Antibody substitutions against an Acinetobacter lipoprotein

The target is a lipoprotein from Acinetobacter: MKKLIFAGLCLSLSTLACAGAKESLVGKRLVLDLPDTECAGLSFAKNGKDAAMYAEMGQCQDPLPLRVKWLDDKTFILIEKVRTNNISPPRSYLYKVQSVNQHYVKLTQIWTGWGDSKDDTLGYYFK

The starting antibody Fv, with each chain numbered sequentially, was: VH: QVQLQESGPGLVKPSETLSLTCAVSGYSIGSHYPSGWIRQPPGKGLEWIGSIIQRPFSSYNPSLKSRVTISVDTSKNQFSLKLSSVTAADTAVYYCAGGDMLDKESFNWGQGTLVTVSS VL: QSVLTQPPSVSAAPGQKVTISCSGSSSNIGSKSVSWYQQLPGTAPKRLIYDNNKRPSGIPDRFSGSKSGTSATLGITGLQTGDEADYYCGTGDSLYYAVFGGGTKLEIK

All structures and binding changes here were computed, not measured in the lab.

The first mutant was heavy-chain Y60K, in CDR-H2, where the tyrosine only grazed the target's Met57. It left a much weaker predicted binder. The model could not place the mutant reliably, so there were no new contacts to read. So light a touch hardly explains the loss, though the ring may have helped support its own loop.

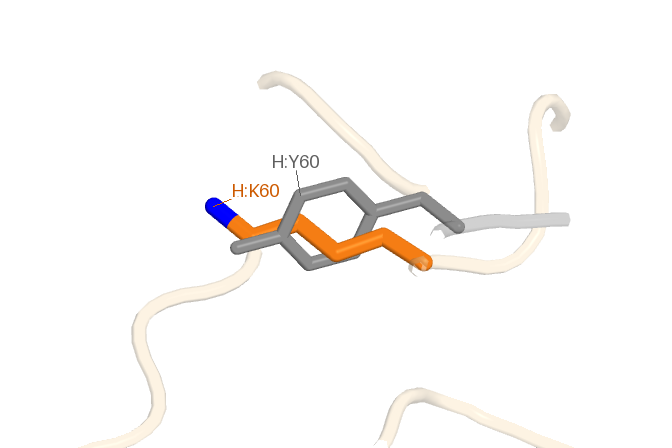
Heavy-chain Y60K, with no target residue near enough to draw; close-ups show old side chains in gray, new ones in orange and target residues in blue. In every panel, a dashed line is a polar contact in that particular model; the text follows the consensus of the predictions, so the two can differ.

Heavy-chain F57V changed a CDR-H2 phenylalanine that lay against the target's Leu32, Gly41, Leu42, Met53, Leu122 and Tyr124. Compared with the starting design, the mutant showed a large loss of predicted affinity, and its position on the target became uncertain. Valine is hydrophobic too, but is probably too short to fill this broad, mostly nonpolar pocket.

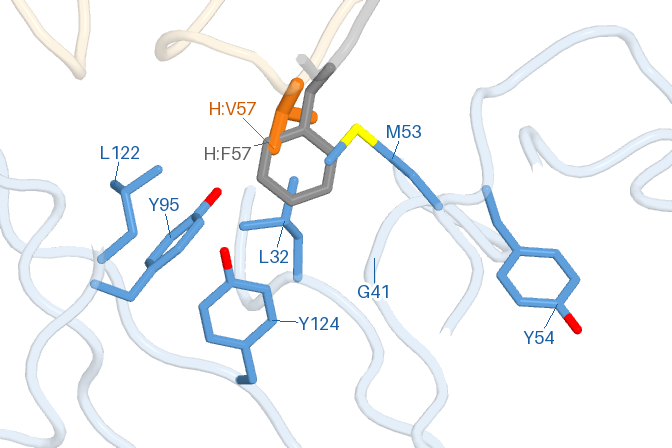
Heavy-chain F57V with target residues including Leu32, Met53, Leu122 and Tyr124.

Light-chain Y96N/Y97R replaced neighboring CDR-L3 tyrosines. Tyr96 rested on the target's Thr37 and Glu56, and Tyr97 on its Glu56 and Met57. As I read the prediction, the pair was a large loss for binding. No dependable complex emerged. An arginine near a glutamate might look attractive, but the flat aromatic surfaces may have mattered more than charge. Neither substitution can be blamed individually.

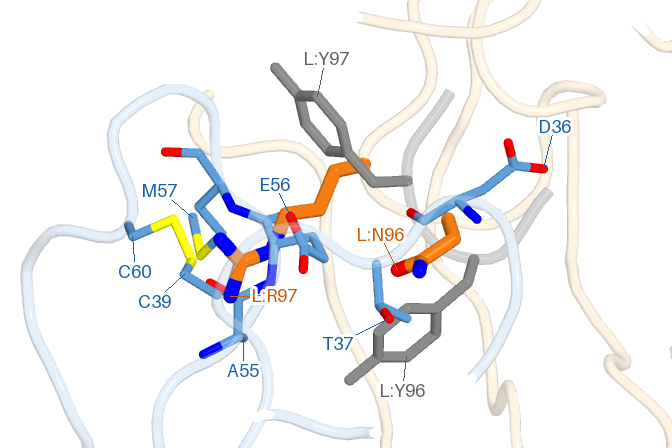
Light-chain Y96N/Y97R, laid onto the earlier design's pose, with the target's Thr37, Glu56 and Met57.

Heavy-chain S31T added a methyl group in CDR-H1. The serine nestled against the target's Asp120 and Leu122, and its backbone hydrogen-bonded to that aspartate. Here the substitution lowered predicted binding. Threonine kept the Leu122 contact but bonded to Asp120 through its side chain instead, and heavy-chain Arg55 lost its backbone hydrogen bond to the target's Tyr95. The branched side chain may have nudged the loop out of position.

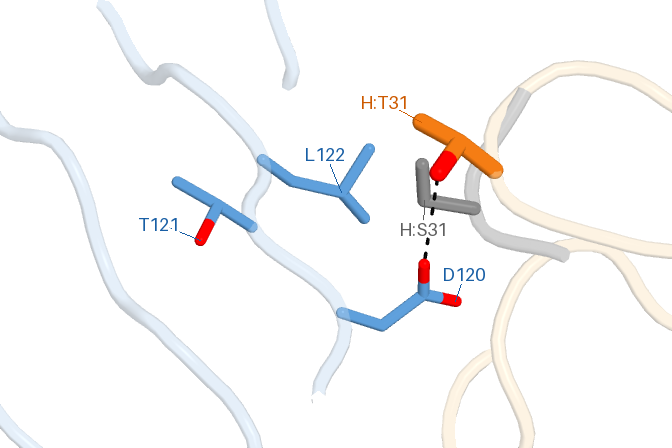
Heavy-chain S31T beside the target's Asp120, Thr121 and Leu122.

The next mutant combined heavy-chain G30L with light-chain S33R. The CDR-H1 glycine just brushed the target's Asp120, while the CDR-L1 serine hydrogen-bonded to its Asp36. The combination left a far weaker binder in the model, with no trustworthy placement. Both substitutions put large side chains where small ones had been, so crowding at either site is plausible, as is the loss of glycine's backbone freedom.

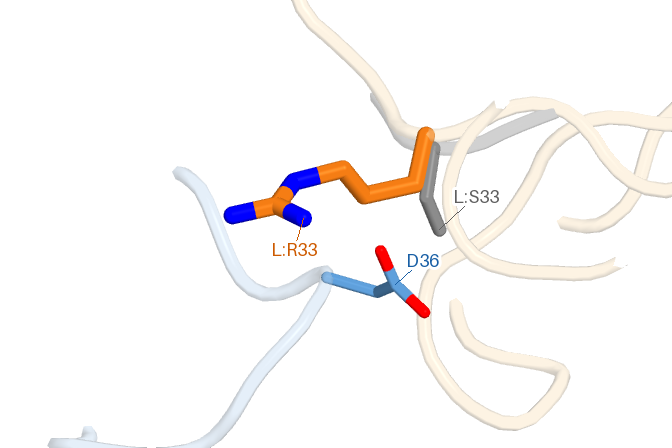
Light-chain S33R, laid onto the earlier design's pose, with the target's Asp36.

Heavy-chain D100N removed a negative charge from a CDR-H3 residue that made no lasting contact with the target. Against the starting design, it showed a gain in predicted affinity and became the best design so far. Asn100 made no lasting contact either. Elsewhere, heavy-chain His32 met the target's Leu34 and heavy-chain Trp48 met its Met57, although heavy-chain Ser31 left the target's Leu122 and heavy-chain Arg55 approached the like-charged target Arg91. The benefit was presumably indirect, perhaps less repulsion from the acidic target loop that carries Asp36.

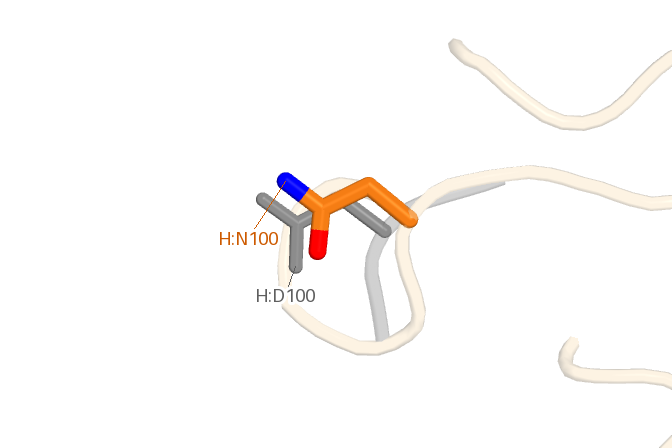
Heavy-chain D100N, with no target residue near enough to draw.

On that background, light-chain G92Y put a ring on a CDR-L3 glycine that skimmed the target's Asp36. To my eye, the computed result was a major loss for binding. The model found no convincing way to seat the antibody. A glycine with little contact can still be needed because it takes up no room, and tyrosine may have crowded the target or distorted its own loop.

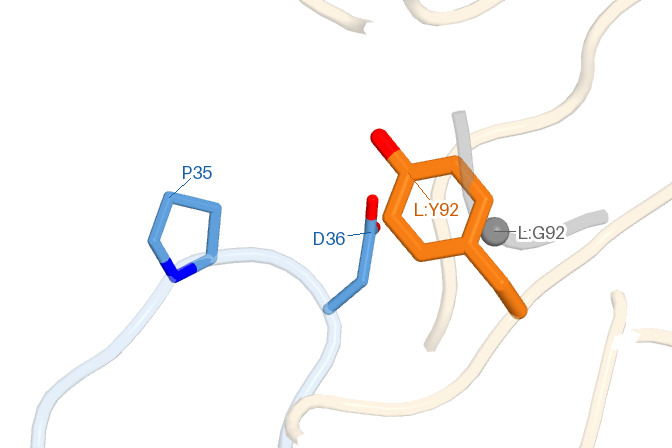
Light-chain G92Y, laid onto the earlier design's pose, with the target's Pro35 and Asp36.

Light-chain D93E/Y97R also altered CDR-L3. Asp93 hydrogen-bonded through its backbone to the target's Asp36, despite their like charges, and Tyr97 leaned on the target's Glu56 and Met57. Here predicted binding fell steeply, again without a reliable complex. Glutamate would have preserved any repulsion while adding length. Both mutants containing Y97R had fared badly, which casts suspicion on it, but it was never tested alone.

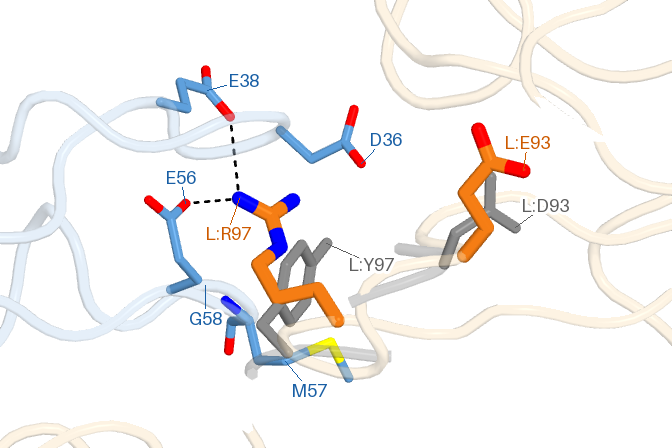
Light-chain D93E/Y97R with target residues including Asp36, Glu56 and Met57.

Heavy-chain P56T replaced a CDR-H2 proline that sat against the target's Met53 and Tyr93. It left a much stronger predicted binder and was carried forward with D100N. Threonine kept the Tyr93 contact and added hydrogen bonds to the target's Tyr95 and Gln109. Next door, heavy-chain Arg55 moved away from the target's Arg91 and Tyr93, and its side chain bonded to Gln109 and the backbone of Ile110. Heavy-chain Ser31 lost some packing on the target's Asp120. Threonine likely suited the site because it offered polar neighbors a hydroxyl, which proline lacks, while staying compact.

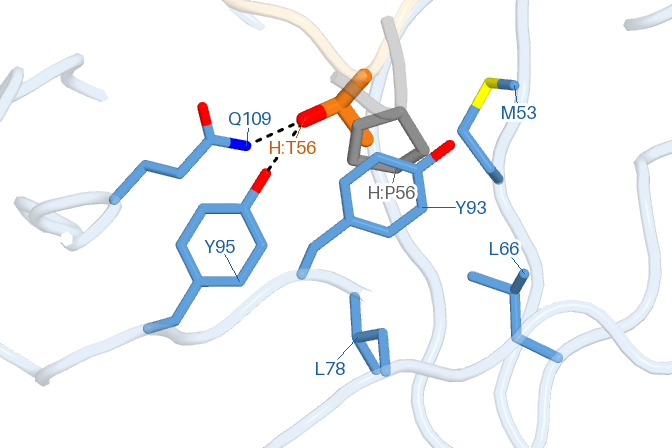
Heavy-chain P56T with target residues including Met53, Tyr93, Tyr95 and Gln109.

Heavy-chain H32S/Q54G shortened side chains in CDR-H1 and CDR-H2. His32 by now only grazed the target's Leu34. Gln54 lay along the target's Gln109, Asp120 and Leu122, hydrogen-bonding to Tyr95 and the Asp120 backbone. Compared with the best design so far, the mutant lost predicted affinity. Ser32 still grazed Leu34, but Gly54 made no steady contact, and heavy-chain Arg55 traded the side chain of the target's Gln109 for its backbone. Losing the glutamine seems the likelier cause, though the substitutions were not separated.

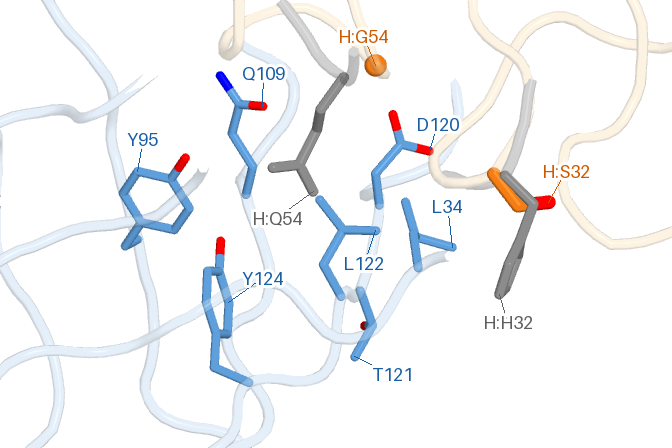
Heavy-chain H32S/Q54G with target residues including Leu34, Tyr95, Gln109 and Asp120.

Heavy-chain R55Y exchanged a CDR-H2 arginine that lay against the target's Gln109 and Trp111 and hydrogen-bonded to Gln109 and the Ile110 backbone. I read this one as a predicted loss for binding. Tyrosine kept the packing and bonded to the target backbone at Ile110 and Thr112, but gave up the Gln109 bond. Heavy-chain Ser75 also slipped off the target's Trp111. Arginine's flexibility and multiple hydrogen-bond donors may fit better, although the mutant gained contacts elsewhere and the explanation is incomplete.

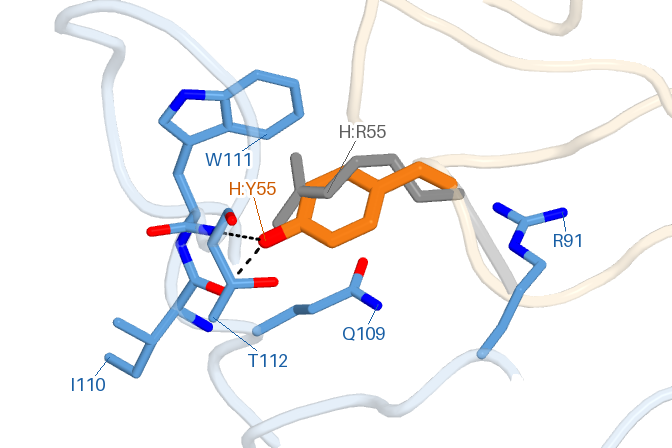
Heavy-chain R55Y with target residues including Gln109, Ile110, Trp111 and Thr112.

Light-chain S94T changed a CDR-L3 serine that hydrogen-bonded to the target's Asp36. Here predicted binding held about steady, and the substitution was not kept. Threonine preserved the bond and added packing on Asp36, while heavy-chain Ile70 lost a backbone hydrogen bond to the target's Arg91. The hydroxyl, which both residues share, was probably what counted.

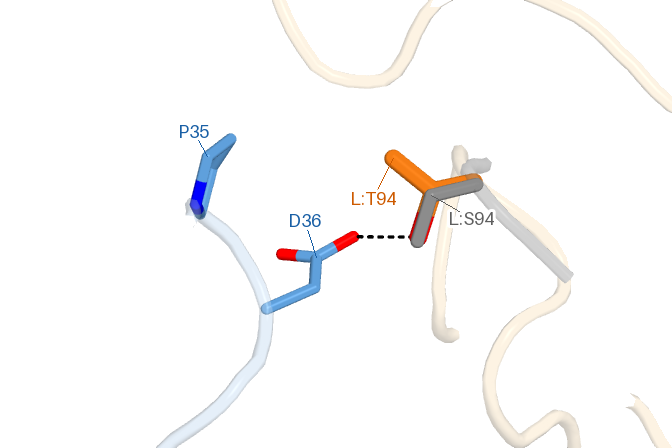
Light-chain S94T beside the target's Pro35 and Asp36.

Heavy-chain S58K lengthened a CDR-H2 residue that had only faint contact with the target's Met53, Ala55 and Arg91. It left a roughly equal predicted binder and was set aside. Lysine formed a salt bridge with the target's Glu80 and a hydrogen bond to its Tyr93, but also came near its positively charged Arg91. Heavy-chain Arg55 lost its packing on the target's Gln109. These gains and costs may have canceled out.

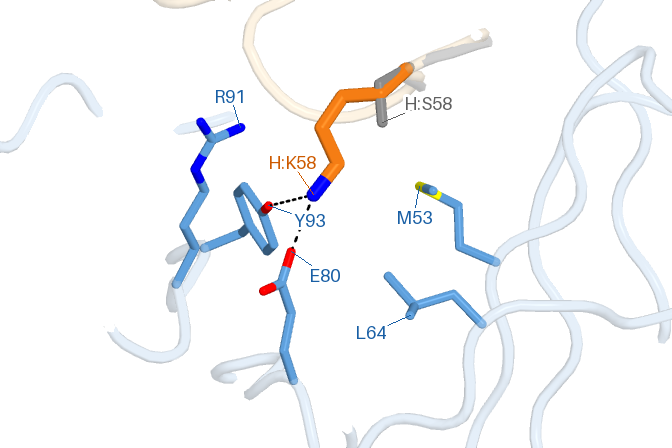
Heavy-chain S58K with target residues including Glu80, Arg91 and Tyr93.

Heavy-chain S31T then came up on the D100N/P56T background, where the serine bonded to the target's Asp120 through both backbone and side chain. Relative to the best design so far, the mutant showed a loss of predicted affinity. Threonine touched the target's Leu122 but made no hydrogen bond to Asp120. The backbone bond had disappeared in both backgrounds, suggesting that the extra methyl interferes with a close approach to this aspartate.

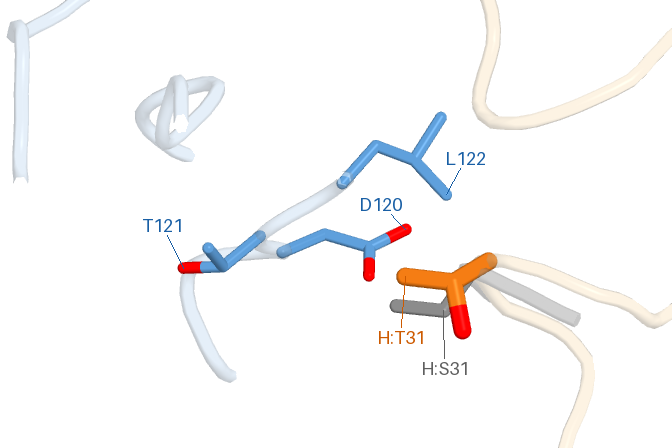
Heavy-chain S31T with the target's Asp120, Thr121 and Leu122.

Heavy-chain S58A/L102R paired substitutions in CDR-H2 and CDR-H3. Ser58 lightly touched the target's Met53, Ala55 and Arg91, and Leu102 rested on its Pro35. As I see it, the pair was a gain for predicted binding, and both were carried forward. Ala58 made a backbone hydrogen bond to the target's Gln59, and Arg102 kept the Pro35 contact. Heavy-chain Ser71 gained a bond to the target's Arg91, and light-chain Ser94 settled against its Asp36. Alanine may have let its loop sit closer, and arginine may have suited the acidic surroundings, though it formed no salt bridge. The credit cannot be divided between them.

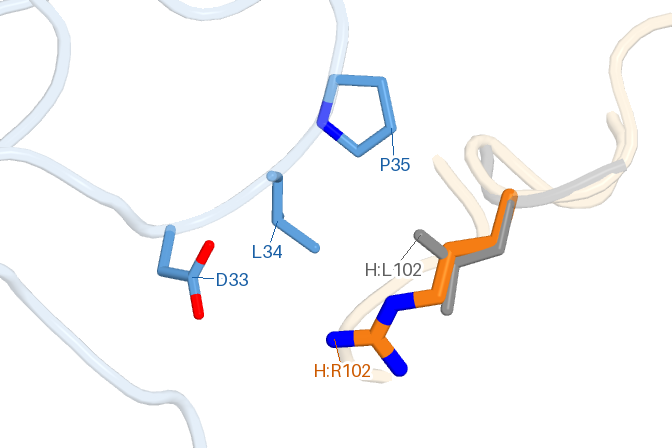
Heavy-chain L102R with the target's Asp33, Leu34 and Pro35.

Heavy-chain S59L replaced a CDR-H2 serine that pressed against the target's Glu56 and hydrogen-bonded to its backbone. Here predicted binding dropped sharply. Leucine touched the target's Ala55 instead, and the antibody shifted. Some new contacts appeared, but heavy-chain Ile53 left the target's Leu34, and heavy-chain Gln54 lost its hold on the target's Gln109 and Asp120 backbone. A bulky side chain without a hydroxyl probably could not fit this snug polar spot.

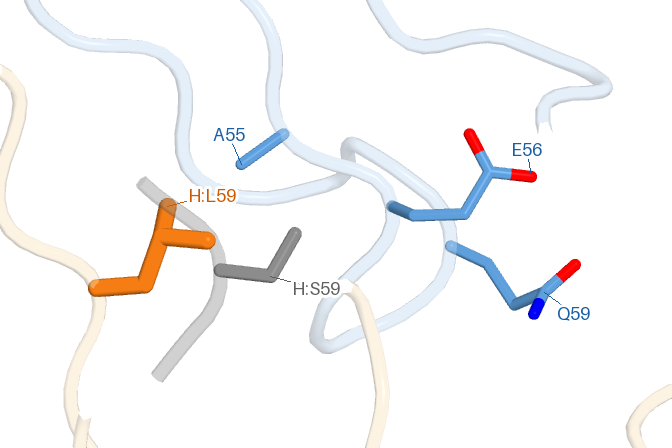
Heavy-chain S59L with the target's Ala55, Glu56 and Gln59.

Heavy-chain R102P changed the CDR-H3 arginine lying against the target's Pro35. It left a much weaker predicted binder. Proline had no steady contact with the target, and the effects spread: heavy-chain Ser31 lost its backbone bond to the target's Asp120, and heavy-chain Arg55 its bond to the target's Ile110 backbone. Leucine and arginine had both reached Pro35, whereas proline may have been too short or have bent the loop.

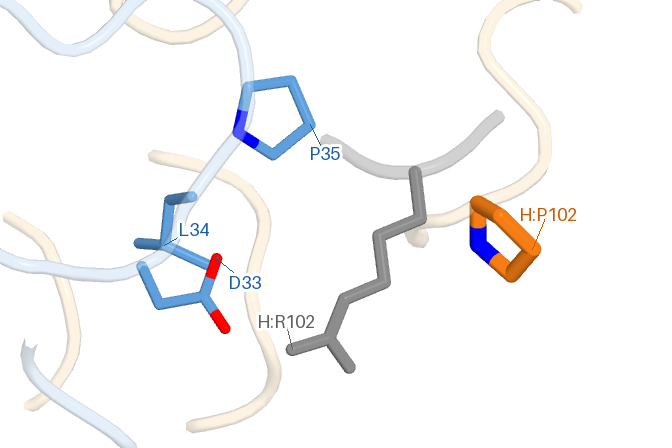
Heavy-chain R102P with the target's Asp33, Leu34 and Pro35.

The best design overall carried heavy-chain P56T/S58A/D100N/L102R with the light chain unchanged. It was predicted to bind far better than the start, with a confidently modeled interface.

Its sequence was: VH: QVQLQESGPGLVKPSETLSLTCAVSGYSIGSHYPSGWIRQPPGKGLEWIGSIIQRTFASYNPSLKSRVTISVDTSKNQFSLKLSSVTAADTAVYYCAGGNMRDKESFNWGQGTLVTVSS VL: QSVLTQPPSVSAAPGQKVTISCSGSSSNIGSKSVSWYQQLPGTAPKRLIYDNNKRPSGIPDRFSGSKSGTSATLGITGLQTGDEADYYCGTGDSLYYAVFGGGTKLEIK

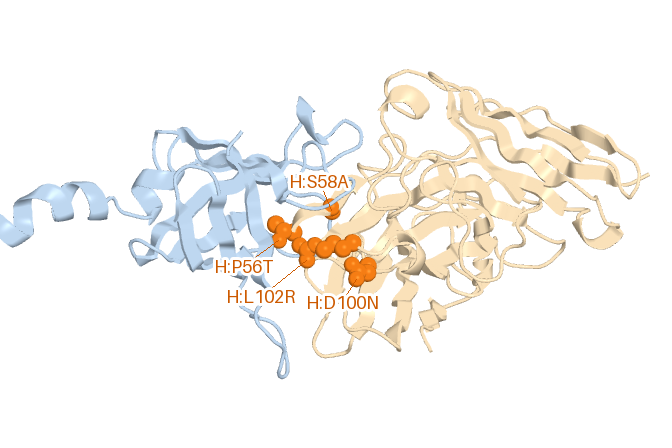
The final complex, with the target in pale blue, the binder in pale orange and side chains that differ from the start as orange spheres.

Against this target, the predictions favor an interface centered on CDR-H2. Heavy-chain position 57 calls for a large hydrophobic side chain like phenylalanine, to fill the pocket around the target's Leu32, Leu42, Met53 and Tyr124. Beside it, heavy-chain Gln54, Arg55 and especially Thr56 supply hydrogen bonds to the patch formed by the target's Tyr95, Gln109, Ile110 and Asp120. Small serines are preferred at heavy-chain positions 31 and 59, facing the target's Asp120 and Glu56.

Around the target's Pro35 and Asp36, the predictions favor neutral asparagine over aspartate at heavy-chain position 100, a side chain long enough to reach Pro35 at heavy-chain 102, and a hydroxyl at light-chain 94, where serine and threonine did equally well. Light-chain Tyr96 and Tyr97, which cover the target's Glu56 and Met57, look worth keeping, though they were only changed in combinations.

The predictions argue against shrinking heavy-chain Phe57, adding bulk at heavy-chain Ser31, heavy-chain Ser59 or light-chain Gly92, and putting proline at heavy-chain 102. They also caution against treating lightly contacting residues such as heavy-chain Tyr60 as free to change, or assuming that a new salt bridge will bring a gain.